A tryptophan on one of the target's helices dominates this site, its broad indole ring flanked by charged side chains and a proline-bearing loop. The target is the reductase component of 4-hydroxyphenylacetate 3-monooxygenase from Actinomycetes, and the binder is a helical miniprotein of 66 residues. All structures and outcomes here come from computer prediction, and none has been confirmed by experiment.

Target sequence: MTSEGDFKLALARLAGGVAVISSRLGSHDHAMTASALCSVSLDPPLVLVCVEIEARFHDAVSESGALGISLLTTAQRAYADWLATPGRPIVGQLDGIAHRRGASGAVLLDGSLATLDCHVVAMHPAGDHSIVVAQVDDIVLADEPGDALVYYRHRFGSLA

Starting binder sequence: NDKVDESDKEVLLFLVKQAAKLGDPSIAAYARKKFEEYSEEQQKEILEFIKENASEESVKFVFENV

A model of the two together, with the target as the first chain:
Amino acid sequence: MTSEGDFKLALARLAGGVAVISSRLGSHDHAMTASALCSVSLDPPLVLVCVEIEARFHDAVSESGALGISLLTTAQRAYADWLATPGRPIVGQLDGIAHRRGASGAVLLDGSLATLDCHVVAMHPAGDHSIVVAQVDDIVLADEPGDALVYYRHRFGSLA
Amino acid sequence: NDKVDESDKEVLLFLVKQAAKLGDPSIAAYARKKFEEYSEEQQKEILEFIKENASEESVKFVFENV
């Protein structure tokens, strides 16, 4: 039997980039910090993100079918911390965070390394998460990308 | 290492501003909890930074509602 503590410690050693994922449901923008993101396919261009089934984001992305992804720089660490904060309200959570909207209506954060505007093509339950598979409809790359925000051993950092 | 990283100060500043703007004691308590993880000397540096970059009322909401 694998301990939950050992699982978390082991997976924390897999250094990863940090993103904000977003979806607009009705008049409300849902956004949360995510690191469980992966490239899936080049043709068609697919990505996945893993979302807890009980998270309010899960229902929003399922119902809207839209997924925005903003790949964060170290200058955006405060946004990553905020959008991971338990109990934050839906209304007003993006105040003070510069953003624009993709064609899907999803929020895309200004100043990111890259933004991906996507539509959901599948959702697969897997234990306490769903694997959200999305097709990328539009990509914006920063002309001069900053340093990537990295998550390693439960701490935000940078490559060097 | 007795100096506080600029991004640490920015994280706490943003959290203080969000708590005050929302008027939410739970977010204020969370901000204080993160602040308290720093040493006393680091707390002084962080608080000075917050006082310079947030309104007096925002600072009072988070740090004087205990």

That tryptophan is the target's Trp82. Around it gather Phe14, Leu15, Gln18 and Leu22 from the binder's first helix and Ile27 from its second. To one side, binder Ser7 and Asp8 make polar contacts with target Arg77, and to the other, binder Lys21 meets target Asp95.

The first mutant has phenylalanine in place of the binder's Leu15, and it outperforms the starting design in silico. Leucine touches only Trp82, whereas the ring also reaches the target's Asp81 and Thr85. The larger, flatter side chain probably covers more of the helix surface. This becomes the running best.

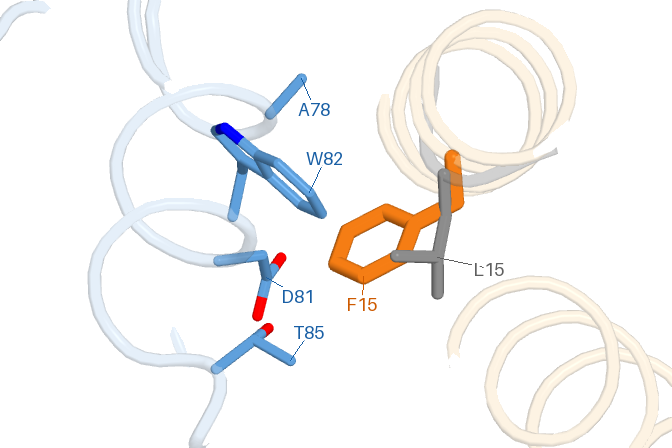
Phenylalanine in place of Leu15 near target Asp81, Trp82 and Thr85, with the old side chain gray, the new one orange and target residues blue. The close-ups each come from a single predicted structure, whose polar contacts are dashed; the text goes by what most predictions agree on, which may be fewer bonds.

Leucine in place of Gln18, with alanine in place of Leu22, gives a large predicted loss. In the running best, both original residues lie against Trp82, and Leu22 also meets target Pro89. The mutant has no reliable docking position. Losing a polar amide and shrinking a hydrophobic contact could each matter, and the two effects cannot be separated.

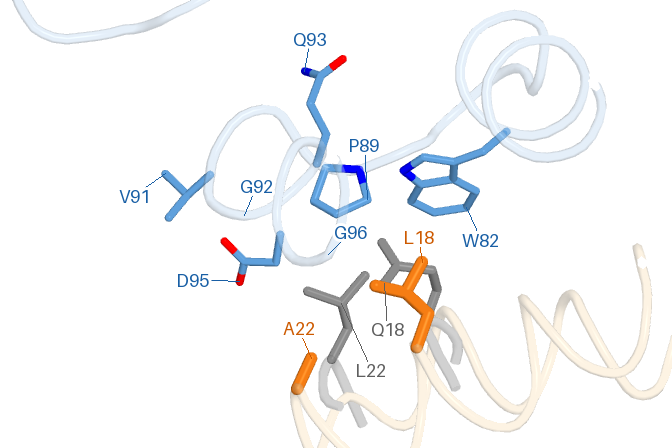
Leucine in place of Gln18 and alanine in place of Leu22, near target Trp82, Pro89 and Asp95.

With leucine in place of Phe14 and tyrosine in place of Leu22, the binder underperforms badly in silico. Phe14 normally fills a largely hydrophobic patch formed by the target's Ala78, Tyr79, Trp82 and Ile97. Leucine may underfill it while tyrosine crowds the area near Pro89, but the modelled placement is too uncertain to tell.

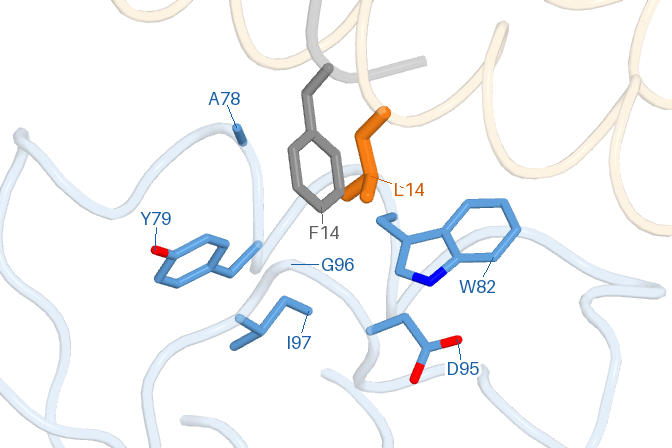
Leucine in place of Phe14, among target Ala78, Tyr79, Trp82 and Ile97.

Tryptophan in place of Ser7, tyrosine in place of Glu10, aspartate in place of Val11 and leucine in place of Gln18 are together predicted to be severely damaging. No dependable complex emerges. The mutations remove the Ser7 hydroxyl that bonds to Arg77 and put a negative charge where Val11 nestles against Arg77, Ala78 and the acidic Asp81. Glu10 only grazes Ala78, so it has less to lose, though no single mutation can be blamed.

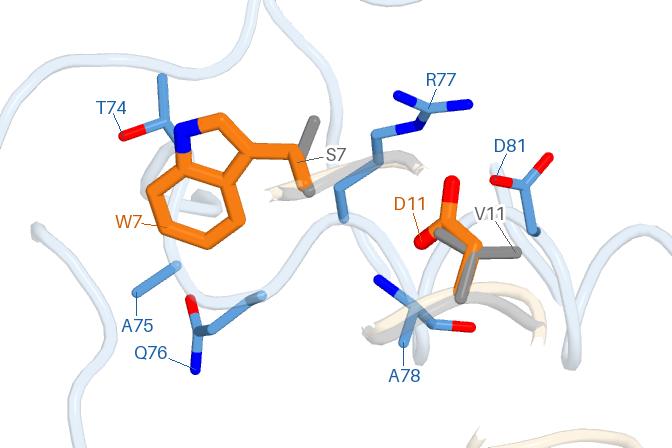
Aspartate in place of Val11 and tryptophan in place of Ser7, overlaid on the earlier design's pose near target Arg77, Ala78 and Asp81.

Tyrosine in place of Phe14 and glycine in place of Gln18 bring a large predicted loss, again without a trustworthy binding position. Tyrosine adds a hydroxyl that may lack a partner in the patch near Ile97. Glycine removes a side chain from Trp82 and tends to loosen helices, so either mutation could be responsible.

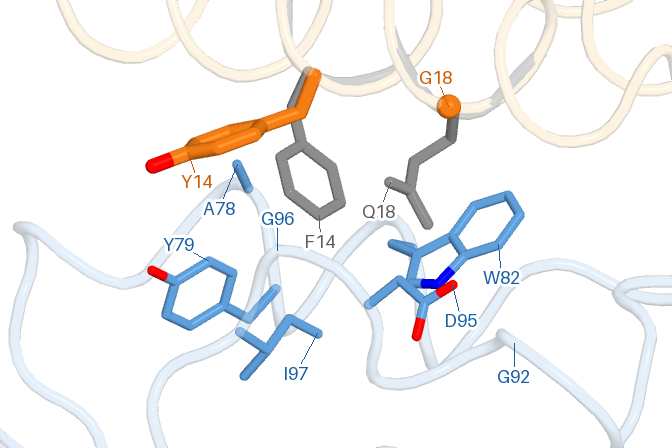
Tyrosine in place of Phe14 and glycine in place of Gln18, overlaid on the earlier design's pose near target Tyr79, Trp82 and Ile97.

Arginine in place of Lys21, with threonine in place of Ile27, produces a large predicted gain. Lysine forms a salt bridge with Asp95, while arginine lies along that residue and hydrogen-bonds to its backbone. Threonine keeps the contact with Trp82, and binder Asp24 now settles against Pro89, perhaps because the smaller side chain nearby makes room. Both mutations join the running best.

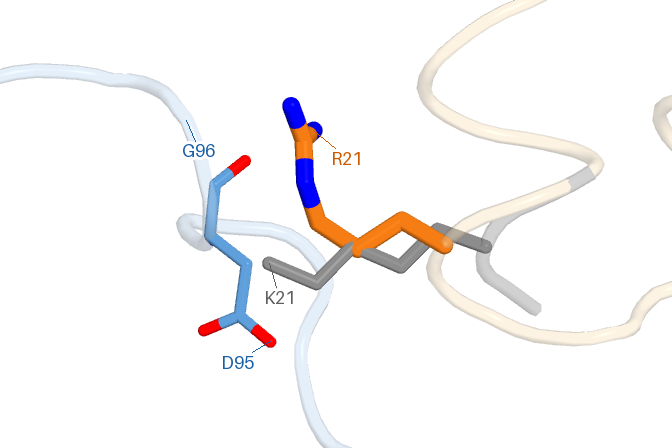
Arginine in place of Lys21, beside target Asp95 and Gly96.

Lysine in place of Glu56 is predicted to be tolerated, with no real change. This position in the binder's fourth helix has no lasting contact with the target under either charge, which probably explains the indifference. The running best keeps glutamate.

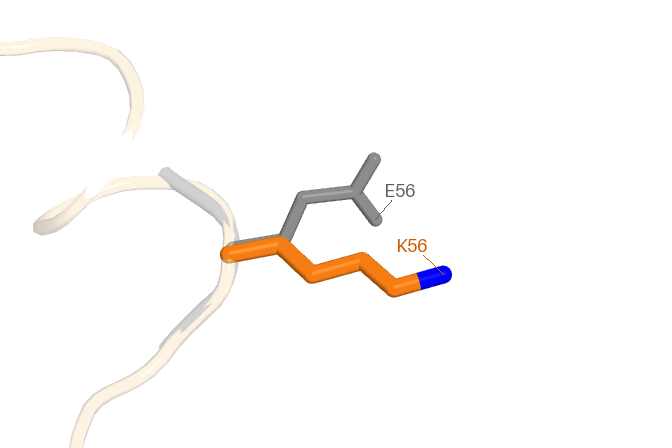
Lysine in place of Glu56, with no target residue near enough to draw.

Pairing lysine in place of Glu56 with glycine in place of Glu64 also makes little difference in silico. Position 64 lies in a loop near the binder's end, and neither position engages the target before or after. The pair is not kept.

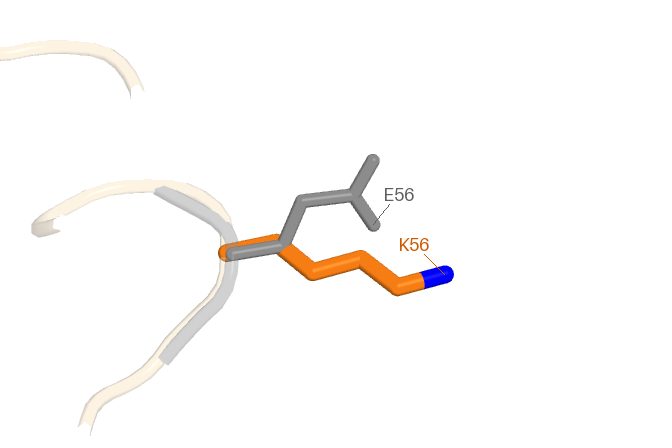
Lysine in place of Glu56, with no target residue within drawing range.

Isoleucine in place of Leu12, glycine in place of Ala20, glutamate in place of Ser26 and glycine in place of Glu64 are jointly predicted to be advantageous. Only Glu26 reaches the target, brushing Pro86 and Gly87. Meanwhile, binder Tyr30 gains a hydrogen bond to the Pro86 backbone. A small adjustment of the binder's helices could be involved, but the contacts do not identify a responsible mutation. All four enter the running best.

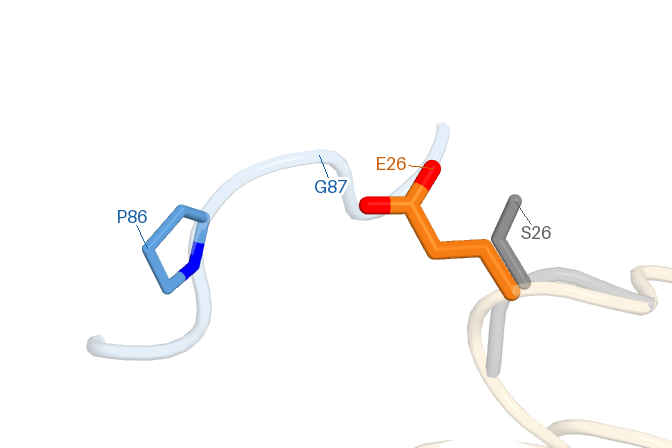
Glutamate in place of Ser26, near target Pro86 and Gly87.

For tyrosine in place of Leu22 plus arginine in place of Lys34, the result is a large predicted loss. Leu22 fits among the target's Trp82, Pro89 and Gly92. Tyrosine retains the Trp82 and Pro89 contacts and hydrogen-bonds to the Gly92 backbone, but Asp24 leaves Pro89 and Tyr30 loses its bond to Pro86. Arg34 forms a salt bridge with Asp81, which lysine only skims, yet comes close to the positive Arg77. Crowding or repulsion may outweigh the new bonds, including a salt bridge from binder Asp5 to Arg77.

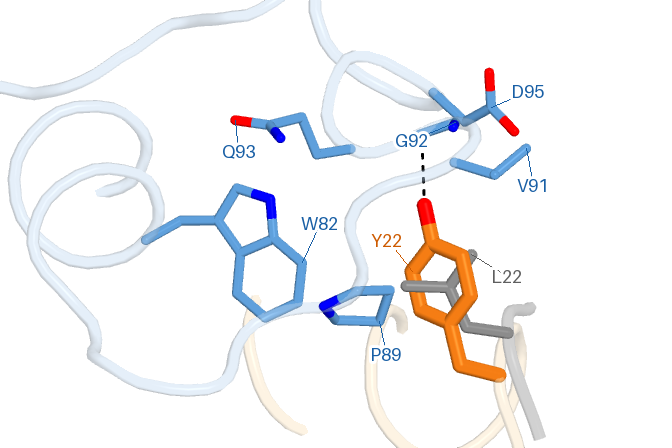
Tyrosine in place of Leu22, near target Trp82, Pro89 and Gly92.

A mutant with histidine in place of Phe15, lysine in place of Arg21, asparagine in place of Asp24 and isoleucine in place of Thr27 underperforms in silico. Histidine stays against Asp81 and Trp82 and hydrogen-bonds to Thr85, and isoleucine extends to target Arg88. However, Lys21 and Asn24 hardly reach Asp95 and Pro89, respectively, and the Tyr30 bond to Pro86 disappears. A looser fit along the target's loops is a plausible cause.

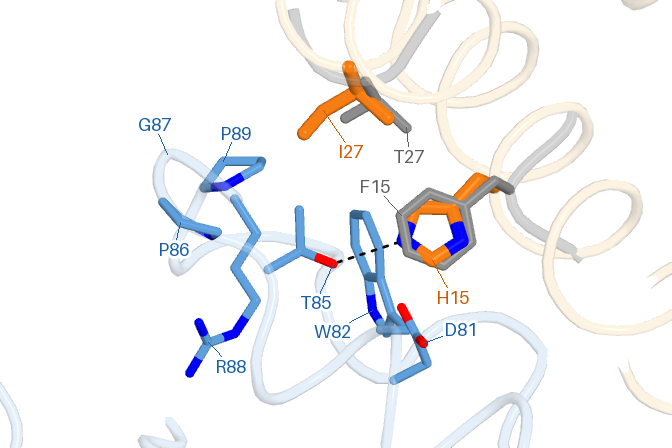
Histidine in place of Phe15 and isoleucine in place of Thr27, near target Asp81, Trp82, Thr85 and Arg88.

Aspartate in place of Ser7 and tyrosine in place of Phe15 are predicted to be very damaging as a pair. Despite its complementary charge, aspartate makes only marginal contact with Arg77, where serine has a hydrogen bond. Tyrosine adds hydrogen bonds to Thr85 and the backbone of Asp81 and Trp82, and salt bridges appear from binder Asp5 to Arg77 and Lys34 to Asp81. These contacts do not readily explain so large a drop.

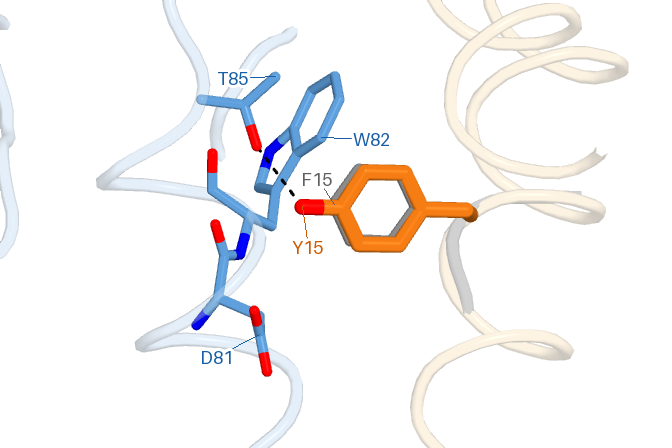
Tyrosine in place of Phe15, beside target Asp81, Trp82 and Thr85.

Leucine in place of Phe15 and lysine in place of Arg21, both starting residues, make the binder underperform by a wide margin in silico. Position 15 gives up Asp81 and Thr85, lysine merely brushes Asp95 and Gly96, and Tyr30 touches Pro86 without its hydrogen bond. This agrees with the earlier predicted benefit of Phe15, although the share due to position 21 is unknown.

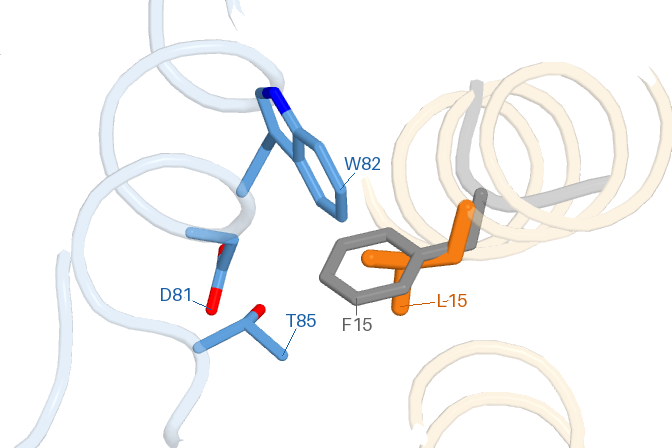
Leucine in place of Phe15, beside target Asp81, Trp82 and Thr85.

A mutant carrying phenylalanine in place of Gln18 and threonine in place of Tyr30 shows a large predicted loss. In the running best, Gln18 both rests on Trp82 and hydrogen-bonds to the Asp95 backbone. Phenylalanine touches Trp82, Gln93 and Asp95 but cannot make that bond. Threonine seems too short to replace Tyr30, whose contacts with Thr85 and Pro86 vanish. Each mutation thus removes a link to the target's backbone.

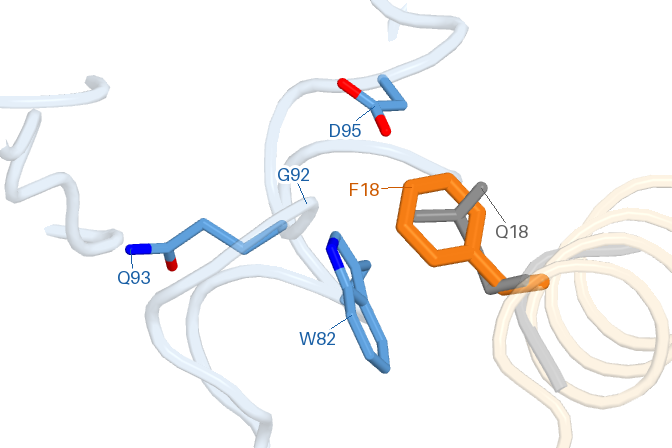
Phenylalanine in place of Gln18, near target Trp82, Gly92, Gln93 and Asp95.

Isoleucine in place of Thr27, on its own, is predicted to be damaging. Both residues touch Trp82, but with isoleucine Asp24 loses its contact with Pro89. This isolates a benefit of threonine and suggests that its smaller size lets the binder's loop approach the target.

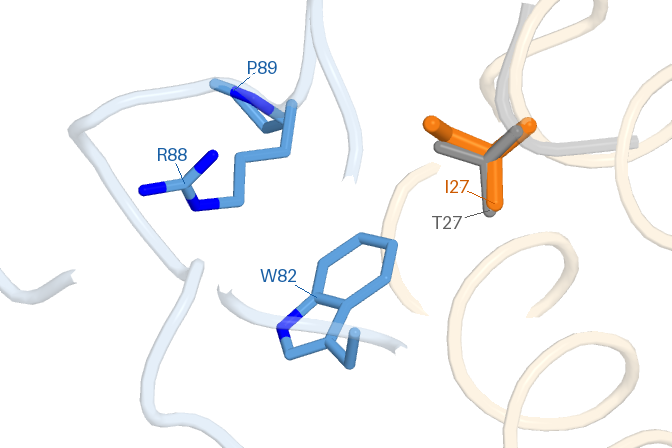
Isoleucine in place of Thr27, near target Trp82, Arg88 and Pro89.

Serine in place of Glu26 is predicted to be tolerated, leaving the outcome essentially level. Glutamate grazes Pro86 and Gly87, and serine grazes only Gly87. Glu26 stays in the running best, but it is unlikely to explain the gain of the mutant that introduced it.

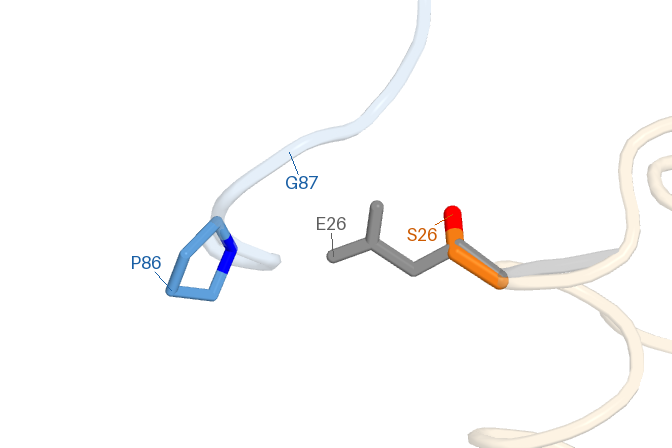
Serine in place of Glu26, near target Pro86 and Gly87.

Alanine in place of Glu26, with tryptophan in place of Lys34, yields a predicted loss. Alanine drops the faint contact with the target's loop, while tryptophan presses against Asp81. Since position 26 tolerates serine, the likelier cause is a bulky ring replacing a positive charge beside that acidic residue, though this mutation is not tested alone.

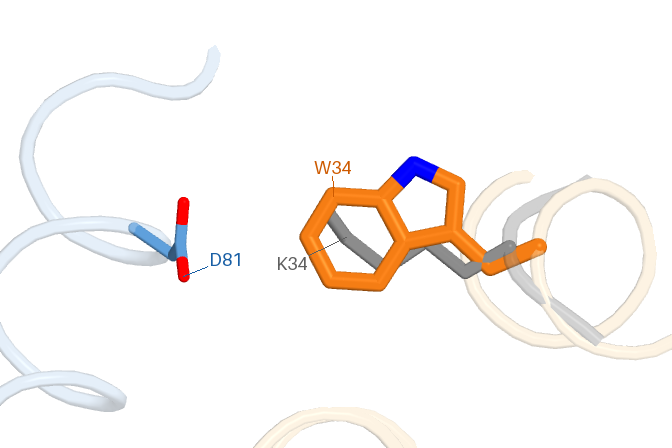
Tryptophan in place of Lys34, beside target Asp81.

The best design overall carries Ile12, Phe15, Gly20, Arg21, Glu26, Thr27 and Gly64. It far outperforms the starting design in silico, and its interface is predicted with confidence.

Final binder sequence: NDKVDESDKEVILFFVKQAGRLGDPETAAYARKKFEEYSEEQQKEILEFIKENASEESVKFVFGNV

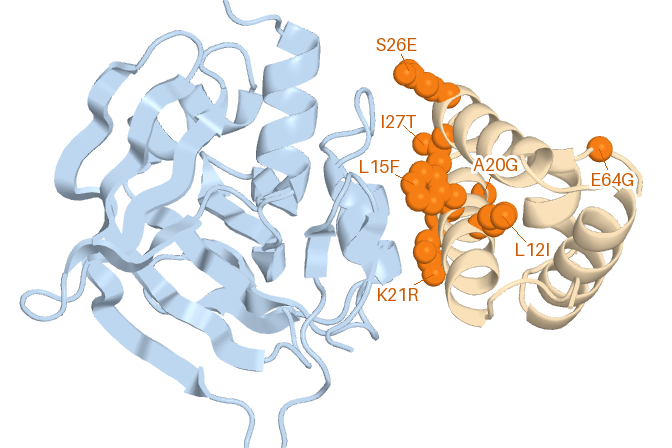
The whole final complex, with the target pale blue, the binder pale orange and side chains that differ from the start as orange spheres.

The predictions favor a binder that surrounds target Trp82 with closely fitting side chains: phenylalanine at binder positions 14 and 15, leucine at 22 and a compact threonine at 27, with Asp24 reaching Pro89. At the rim, they favor Gln18 and Tyr30 bonding to the backbone of Asp95 and Pro86, Arg21 lying along Asp95, and Ser7, Asp8 and Val11 meeting Arg77. Phe15 and Thr27 have the firmest support, since each is compared alone, while the other preferences rest on combined mutations or modelled contacts. Positions 26, 56 and 64 appear forgiving.

The predictions argue against leucine at 15 and isoleucine at 27 and, less certainly, against replacing Phe14 or Gln18, resizing Leu22 or enlarging Lys34. Extra hydrogen bonds and salt bridges are not enough to secure a predicted gain, and the favored designs preserve the fit around Trp82 and its neighboring loops.